The target is a thioredoxin domain-containing protein from Gammaproteobacteria.

Target sequence: MTKPYKGLLFLLLFAALSVWADEATKKSAAQNAKPKWYSTDTDGKPRIHLYFFGLKRCPHCREAKPFLPKLTESYPWLQLHQLELMGNRDNINLYIKMAKSLGKEARSVPAFLFCEKMRVGYGGENTTGAMLKQQLEACYQQRAQRLNPMPQRKKTE

Starting nanobody, numbered sequentially along the chain: QVQLVESGGGLVQAGGSLTLSCVASGRTSNIGAMGWFRQAPGKEREFVAAINWDGGSTNYADSVKGRFTISRDDAKNTVYLQMNSLKPEETAVYYCAAGPLKYYRDESELYIYWGQGTQVTVSS

The predicted pose of the binder on its target:
């Protein structure tokens, strides 16, 4: 009498295939993640996503780079995405996609995309930088009011 | 998506002339610059010329300055490469390329749309 040992081996192979399918599904979902303008932290407060598109050899991009960490130090609610275009086709395609969603073209760097707006160029901390700070602060306050409106908000609308 | 189709390649005698064309179709509003690259057998692909879609600023490889001219026809979404005084070492496959950024330098990694290429053969 020969016992059929082959059935146990086939069950182990099916278990291994299930693990591979789950891993492939996770990778595919992560690759298809959409960019966000906004998110919400654990306290229910808004997080503003700022996308900086640049080239390392671009003079105005190099001038802007020291300004970027000052923004994240000033604004804990800011999430910075610093996106180099040279040698990164995914970042180039993201810039095209985001600019198109705003009815704009991805033709110039540096580009600052945030709060459903696109600003191109950097002329210095006291000019472009100051305007970006003001726009980010106004955007955050408007977003915070939408998420946690005051009881008398309807009187000021 | 952008599609690029080259034409005008062929056989020419040294010292002769040839004009290449590249027609862009699809989402051509995504184009900030177009250019030409070439690849000889066993060599790396090299930059030849580029033109900005806005304003028409041009850039050339040093080896072709004064002999090659890049131009465009906005109405047809077409760029042309006029090649004069051709040399045997310019035998290569010529590729049309395009990308979203204007004021391209010779960096091929910023060109994300590519044609299939057209053969240029310069006989001695």
């Amino acid at each position: 009498m020969t016992k059929p040992y082959k059935g146990l081996l086939f069950l182990l192979l099916f278990a291994a295939l299930s693990v591979w399918a789950d891993e492939a599904t996770k990778k595919s979902a992560a690759q298809n993640a959409k960019p966000k303008w906004y998110s919400t932290d654990t306290d229910g407060k808004p997080r503003i996503h700022l996308y900086f598109f640049g080239l390392k050899r671009c003079p105005h991009c190099r001038e802007a780079k020291p300004f970027l960490p000052k923004l994240t130090e000033s604004y804990p609610w800011l999430q910075l995405h610093q996106l180099e275009l040279m040698g990164n086709r995914d970042n180039i395609n993201l810039y095209i996609k985001m600019a198109k969603s705003l009815g704009k073209e991805a033709r110039s760097v540096p580009a600052f995309l945030f709060c459903e707006k696109m600003r191109v160029g950097y002329g210095g901390e006291n000019t472009t930088g100051a305007m970006l700070k003001q726009q980010l602060e106004a955007c955050y306050q408007q977003r915070a009011q939408r998420l946690n409106p005051m009881p008398q908000r309807k009187k000021t609308e | 998506q952008v599609q690029l189709v080259e034409s005008g390649g062929g056989l020419v005698q040294a010292g002769g002339s040839l004009t290449l064309s590249c027609v862009a179709s699809g989402r051509t509003s995504n184009i900030g610059a177009m250019g030409w690259f070439r690849q000889a057998p066993g060599k790396e692909r090299e930059f030849v010329a580029a033109i900005n879609w806005d304003g028409g600023s041009t850039n050339y490889a040093d080896s072709v300055k004064g002999r090659f001219t890049i131009s465009r026809d906005d109405a047809k979404n077409t760029v042309y490469l006029q090649m004069n005084s051709l040399k045997p070492e310019e035998t290569a496959v010529y590729y049309c390329a395009a990308g979203p950024l204007k004021y391209y330098r010779d960096e091929s990694e910023l060109y994300i749309y590519w044609g299939q290429g057209t053969q240029v053969t310069v006989s001695s």

Every structure and binding effect described here is a computer prediction, not a measurement.

## Round 1: position 100

Changing the nanobody's proline 100 to tyrosine ranks far worse than the starting design, which is the initial reference. Pro100, in CDR3, rests against the target's helical Ile92 and Ile96, while the variant cannot be docked reliably. An aromatic ring is probably too bulky here.

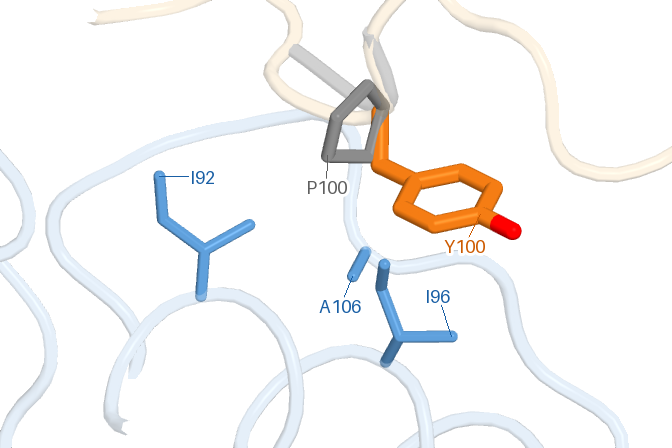
Proline 100 to tyrosine, overlaid on the reference pose, with the old side chain in gray, the new in orange and target Ile92, Ile96 and Ala106 in blue. Only one of the repeated predictions is pictured each time, with dashes for its possible hydrogen bonds; only those that persist from model to model count as bonds in the text.

## Round 2: position 110

Leucine 110 to alanine, also in CDR3, ranks much worse. The leucine covers target Leu55 and Met86, and without it no dependable binding mode emerges. Alanine is likely too short to fill this hydrophobic patch.

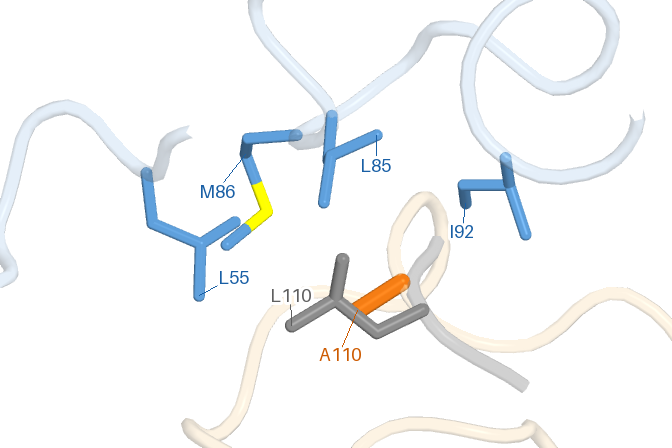
Leucine 110 to alanine, with target Leu55, Leu85, Met86 and Ile92.

## Round 3: positions 54 and 112

Together, aspartate 54 to arginine in CDR2 and isoleucine 112 to valine in CDR3 rank far worse. Asp54 forms a salt bridge with target Arg107, while Ile112 lies against target Arg89 and Ile92, with a backbone hydrogen bond to the former. The variant's placement is uncertain, and either charge repulsion or reduced packing could be responsible.

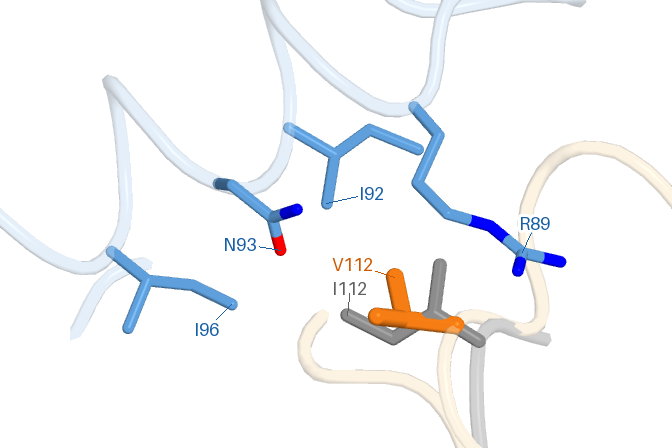
Isoleucine 112 to valine, with target Arg89, Ile92, Asn93 and Ile96.

## Round 4: positions 100 and 101

With proline 100 to alanine and leucine 101 to aspartate, the design ranks much worse. Leu101 ordinarily meets target Leu85 and Arg107, but the variant has no convincing fit. Burying a charge may be costly, as may losing the proline's rigidity and its contact with the target's isoleucines.

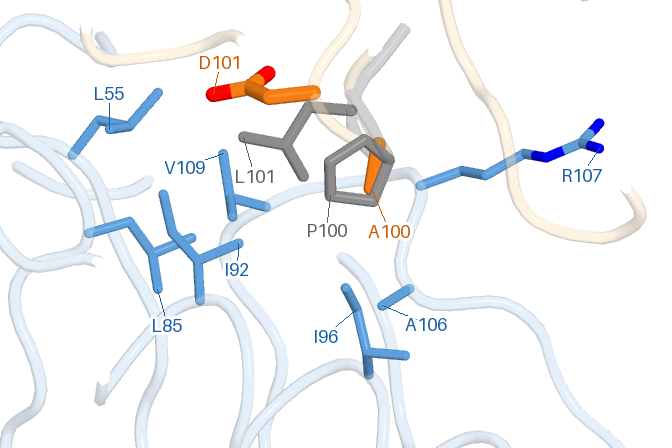
Proline 100 to alanine and leucine 101 to aspartate, overlaid on the reference pose near target Leu85, Ile92, Ile96 and Arg107.

## Round 5: positions 29 and 101

Pairing serine 29 to alanine in CDR1 with leucine 101 to valine ranks far worse. Ser29 only grazes target Glu105 and Arg107, whereas Leu101 is well packed. Valine may lack the necessary reach, but the docking is unreliable and the two effects cannot be separated.

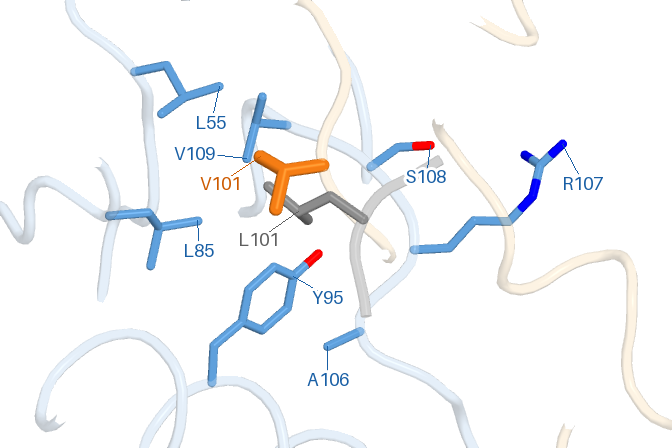
Leucine 101 to valine, with target residues including Leu55, Leu85, Tyr95 and Arg107.

## Round 6: positions 102 and 112

Lysine 102 to isoleucine plus isoleucine 112 to tyrosine, both in CDR3, ranks much worse. No trustworthy complex is predicted. Lys102 pairs its backbone with that of target Arg107, which a beta-branched residue might disturb, and tyrosine might crowd target Arg89 and Ile92.

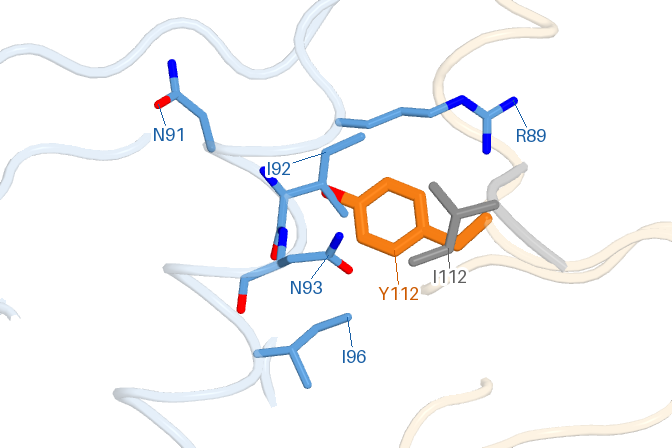
Isoleucine 112 to tyrosine, overlaid on the reference pose near target Arg89, Ile92 and Ile96.

## Round 7: position 30

Asparagine 30 to glycine, in CDR1, ranks better and becomes the reference. A faint contact with target Ile96 gives way to one with target Glu105, and the binder's Glu109 gains packing against target Met86. Since glycine itself touches so little, the benefit may come from the backbone shapes it allows.

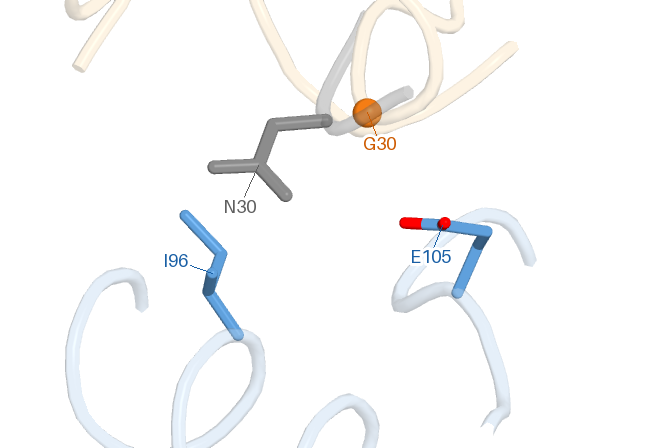
Asparagine 30 to glycine, with target Ile96 and Glu105.

## Round 8: positions 30 and 107

Combining glycine 30 to arginine with glutamate 107 to tyrosine ranks far worse than the new reference. Glu107, in CDR3, forms a salt bridge with target Arg57 and leans on target Met86. The variant cannot be placed with confidence. Tyrosine lacks the charge for that bridge, and arginine may restrict CDR1.

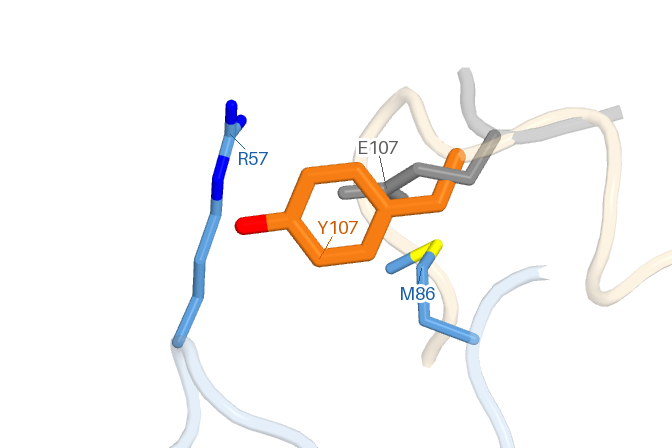
Glutamate 107 to tyrosine, with target Arg57 and Met86.

## Round 9: positions 31 and 109

The design ranks much worse with isoleucine 31 to threonine in CDR1 and glutamate 109 to glycine in CDR3. Position 31 loses its backbone hydrogen bond to target Arg107. Gly109 gains a backbone bond to target Gly87 but gives up packing on target Met86 and Gly87. Either loss could outweigh that gain.

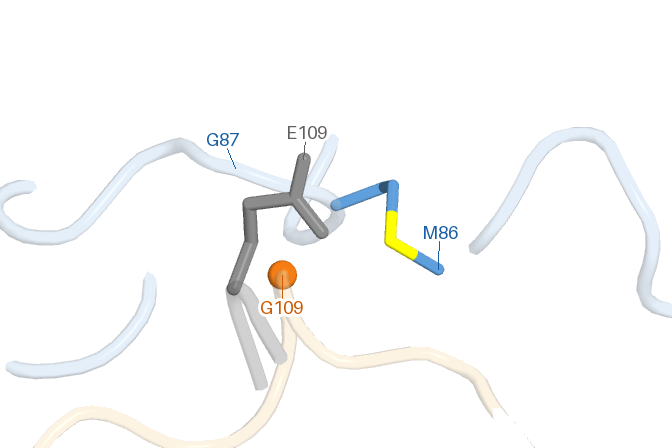
Glutamate 109 to glycine, with target Met86 and Gly87.

## Round 10: positions 102 and 109

Lysine 102 to leucine with glutamate 109 to arginine ranks better, and both substitutions are kept. Leu102 preserves the backbone bond and packing with target Arg107, perhaps with less charge repulsion. Arg109 still lies across target Met86 and Gly87 and adds a backbone bond to the latter.

Elsewhere, the binder's Tyr104 settles onto target Leu55 and Cys58, while its Ser29 loses a backbone bond to target Arg107 and its Leu101 leaves target Leu85. Neither substitution can be credited alone.

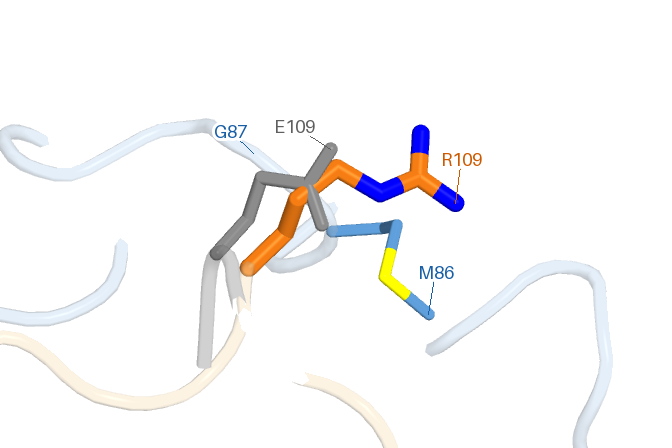
Glutamate 109 to arginine, with target Met86 and Gly87.

## Round 11: positions 104 and 110

Changing tyrosine 104 to serine and leucine 110 to glutamate ranks far worse. Tyr104 covers target Leu55, Arg57 and Cys58, and Leu110 covers target Leu55, Leu85 and Met86. The variant finds no reliable fit, plausibly because it removes a broad ring and puts a charge against nonpolar surface.

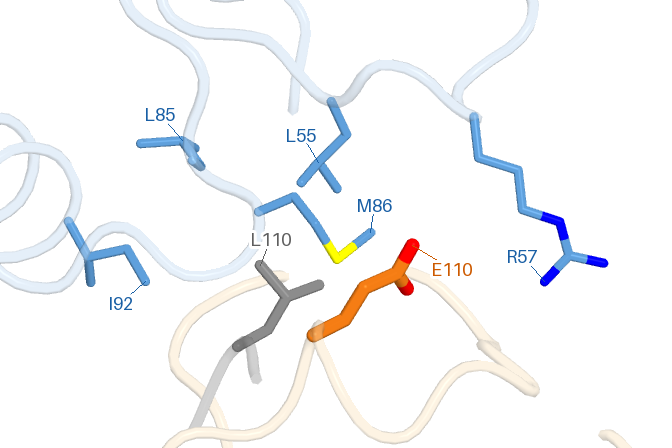
Leucine 110 to glutamate, with target Leu55, Arg57, Leu85 and Met86.

## Round 12: positions 105 and 106

Arginine 105 to leucine and aspartate 106 to glutamate, neighbors in CDR3, together rank better and enter the reference. Asp106 only brushes target Arg57, but the longer glutamate forms a salt bridge with it. Neither residue at 105 holds a lasting contact. At target Arg107, the binder regains its Ser29 backbone bond and loses its Asp54 salt bridge. The new bridge is a plausible cause, though it is not tested alone.

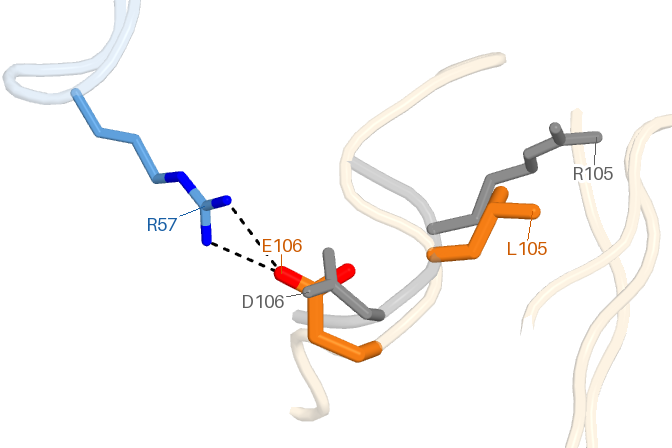
Arginine 105 to leucine and aspartate 106 to glutamate, with target Arg57.

## Round 13: position 27

Arginine 27 to lysine, in CDR1, ranks about the same and is not adopted. Arg27 rests against target Lys100 despite their like charges, while the new lysine makes no stable contact. Lost packing and relieved repulsion may cancel.

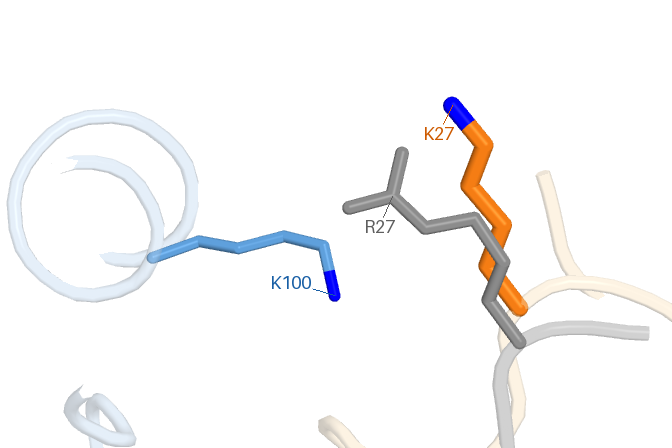
Arginine 27 to lysine, with target Lys100.

## Round 14: positions 27 and 31

A variant carrying arginine 27 to glutamine and isoleucine 31 to histidine ranks much worse. The nanobody shifts, Gln27 loses touch with target Lys100, and His31 merely skims target Ser74. Binder positions 29 and 31 both lose their backbone bonds to target Arg107, which may account for the drop.

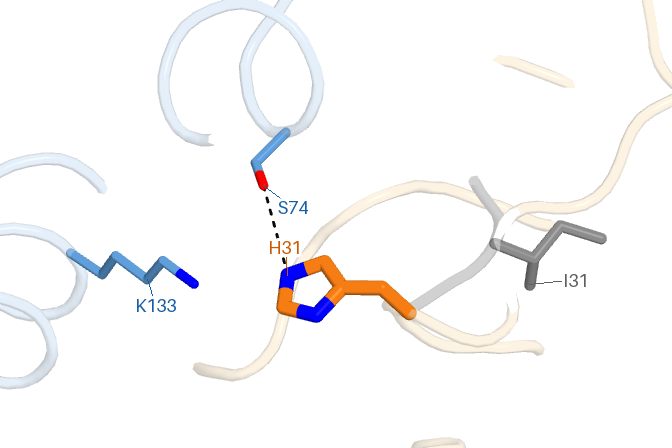
Isoleucine 31 to histidine, with the reference binder overlaid on the new pose near target Ser74 and Lys133.

## Round 15: positions 30 and 110

Glycine 30 to lysine with leucine 110 to methionine ranks far worse. Lys30 gains packing against target Ile96, and the binder's Tyr104 adds hydrogen bonds to the target backbone at Arg57 and Cys58. Met110 keeps target Leu55 and Met86 but loses Leu85. These contacts do not readily explain so large a drop, though glycine's flexibility or leucine's shape may matter.

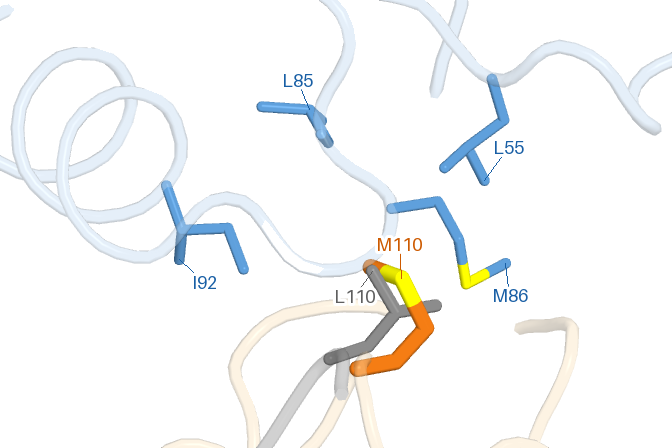
Leucine 110 to methionine, with target Leu55, Leu85, Met86 and Ile92.

## Round 16: positions 52 and 103

Asparagine 52 to serine in CDR2 with tyrosine 103 to valine in CDR3 ranks roughly level with the reference, which stays. Position 52 has no consistent contact either way. Tyr103 grazes target Ser108, and the valine grazes both that residue and target Arg107. New backbone bonds from binder Gly30 and Pro100 to that arginine bring no evident benefit.

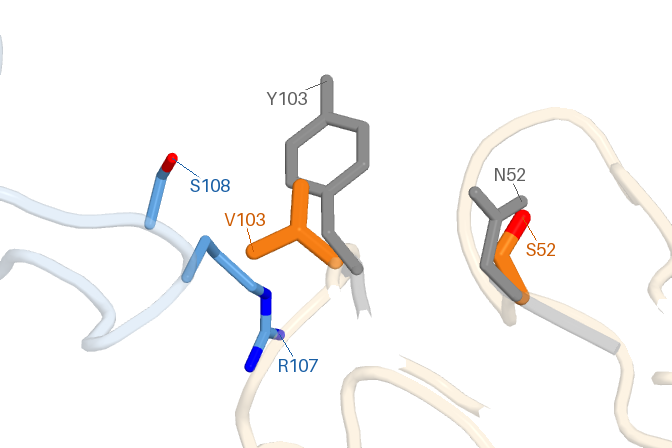
Asparagine 52 to serine and tyrosine 103 to valine, with target Arg107 and Ser108.

## Round 17: positions 31 and 110

Together, isoleucine 31 to valine and leucine 110 to alanine rank much worse. Val31 loses the backbone bond to target Arg107, and Ala110 trades leucine's close packing for glancing contacts with target Met86 and Ile92. Round 2 suggests that the alanine could suffice to cause this, leaving valine's effect unknown.

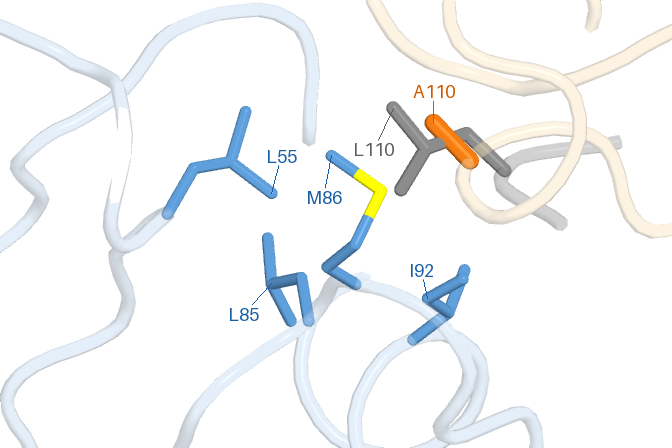
Leucine 110 to alanine, with target Leu55, Leu85, Met86 and Ile92.

## What the predictions favor

The best design comes from round 12 and ranks far better than the start, with a confidently predicted interface. It carries asparagine 30 to glycine, lysine 102 to leucine, arginine 105 to leucine, aspartate 106 to glutamate and glutamate 109 to arginine.

Final sequence: QVQLVESGGGLVQAGGSLTLSCVASGRTSGIGAMGWFRQAPGKEREFVAAINWDGGSTNYADSVKGRFTISRDDAKNTVYLQMNSLKPEETAVYYCAAGPLLYYLEESRLYIYWGQGTQVTVSS

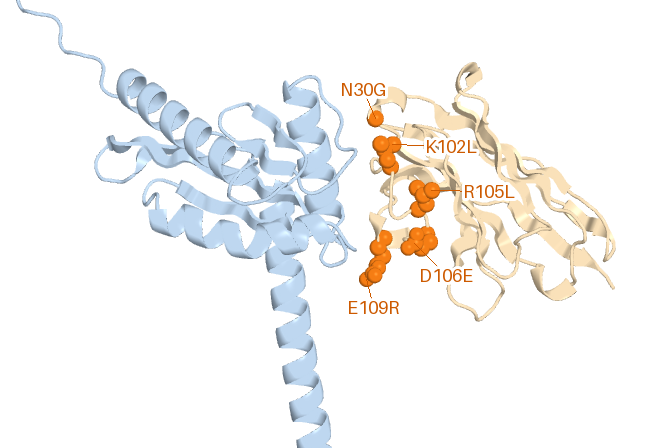
The final complex, with the target in pale blue, the binder in pale orange and the substituted side chains as orange spheres.

The predictions favor a closely fitted, hydrophobic CDR3. Binder Pro100 sits on target Ile92 and Ile96, and binder Leu110 on target Leu55, Leu85 and Met86. Single substitutions support both choices, while evidence for the binder's Leu101, Tyr104 and Ile112 comes from paired changes.

Around this core, the favored binder offers glutamates at 106 and 107 to target Arg57, and a long side chain at 109 to target Met86 and Gly87. It keeps glycine at 30 and holds target Arg107 through the backbones of Ser29, Ile31 and Leu102. Binder positions 27, 52, 103 and 105 appear to tolerate some change.

The predictions disfavor a bulky ring at 100 and a short side chain at 110. Less directly, they warn against charges in the hydrophobic core, replacing Ile31, and assuming that extra hydrogen bonds will improve predicted affinity.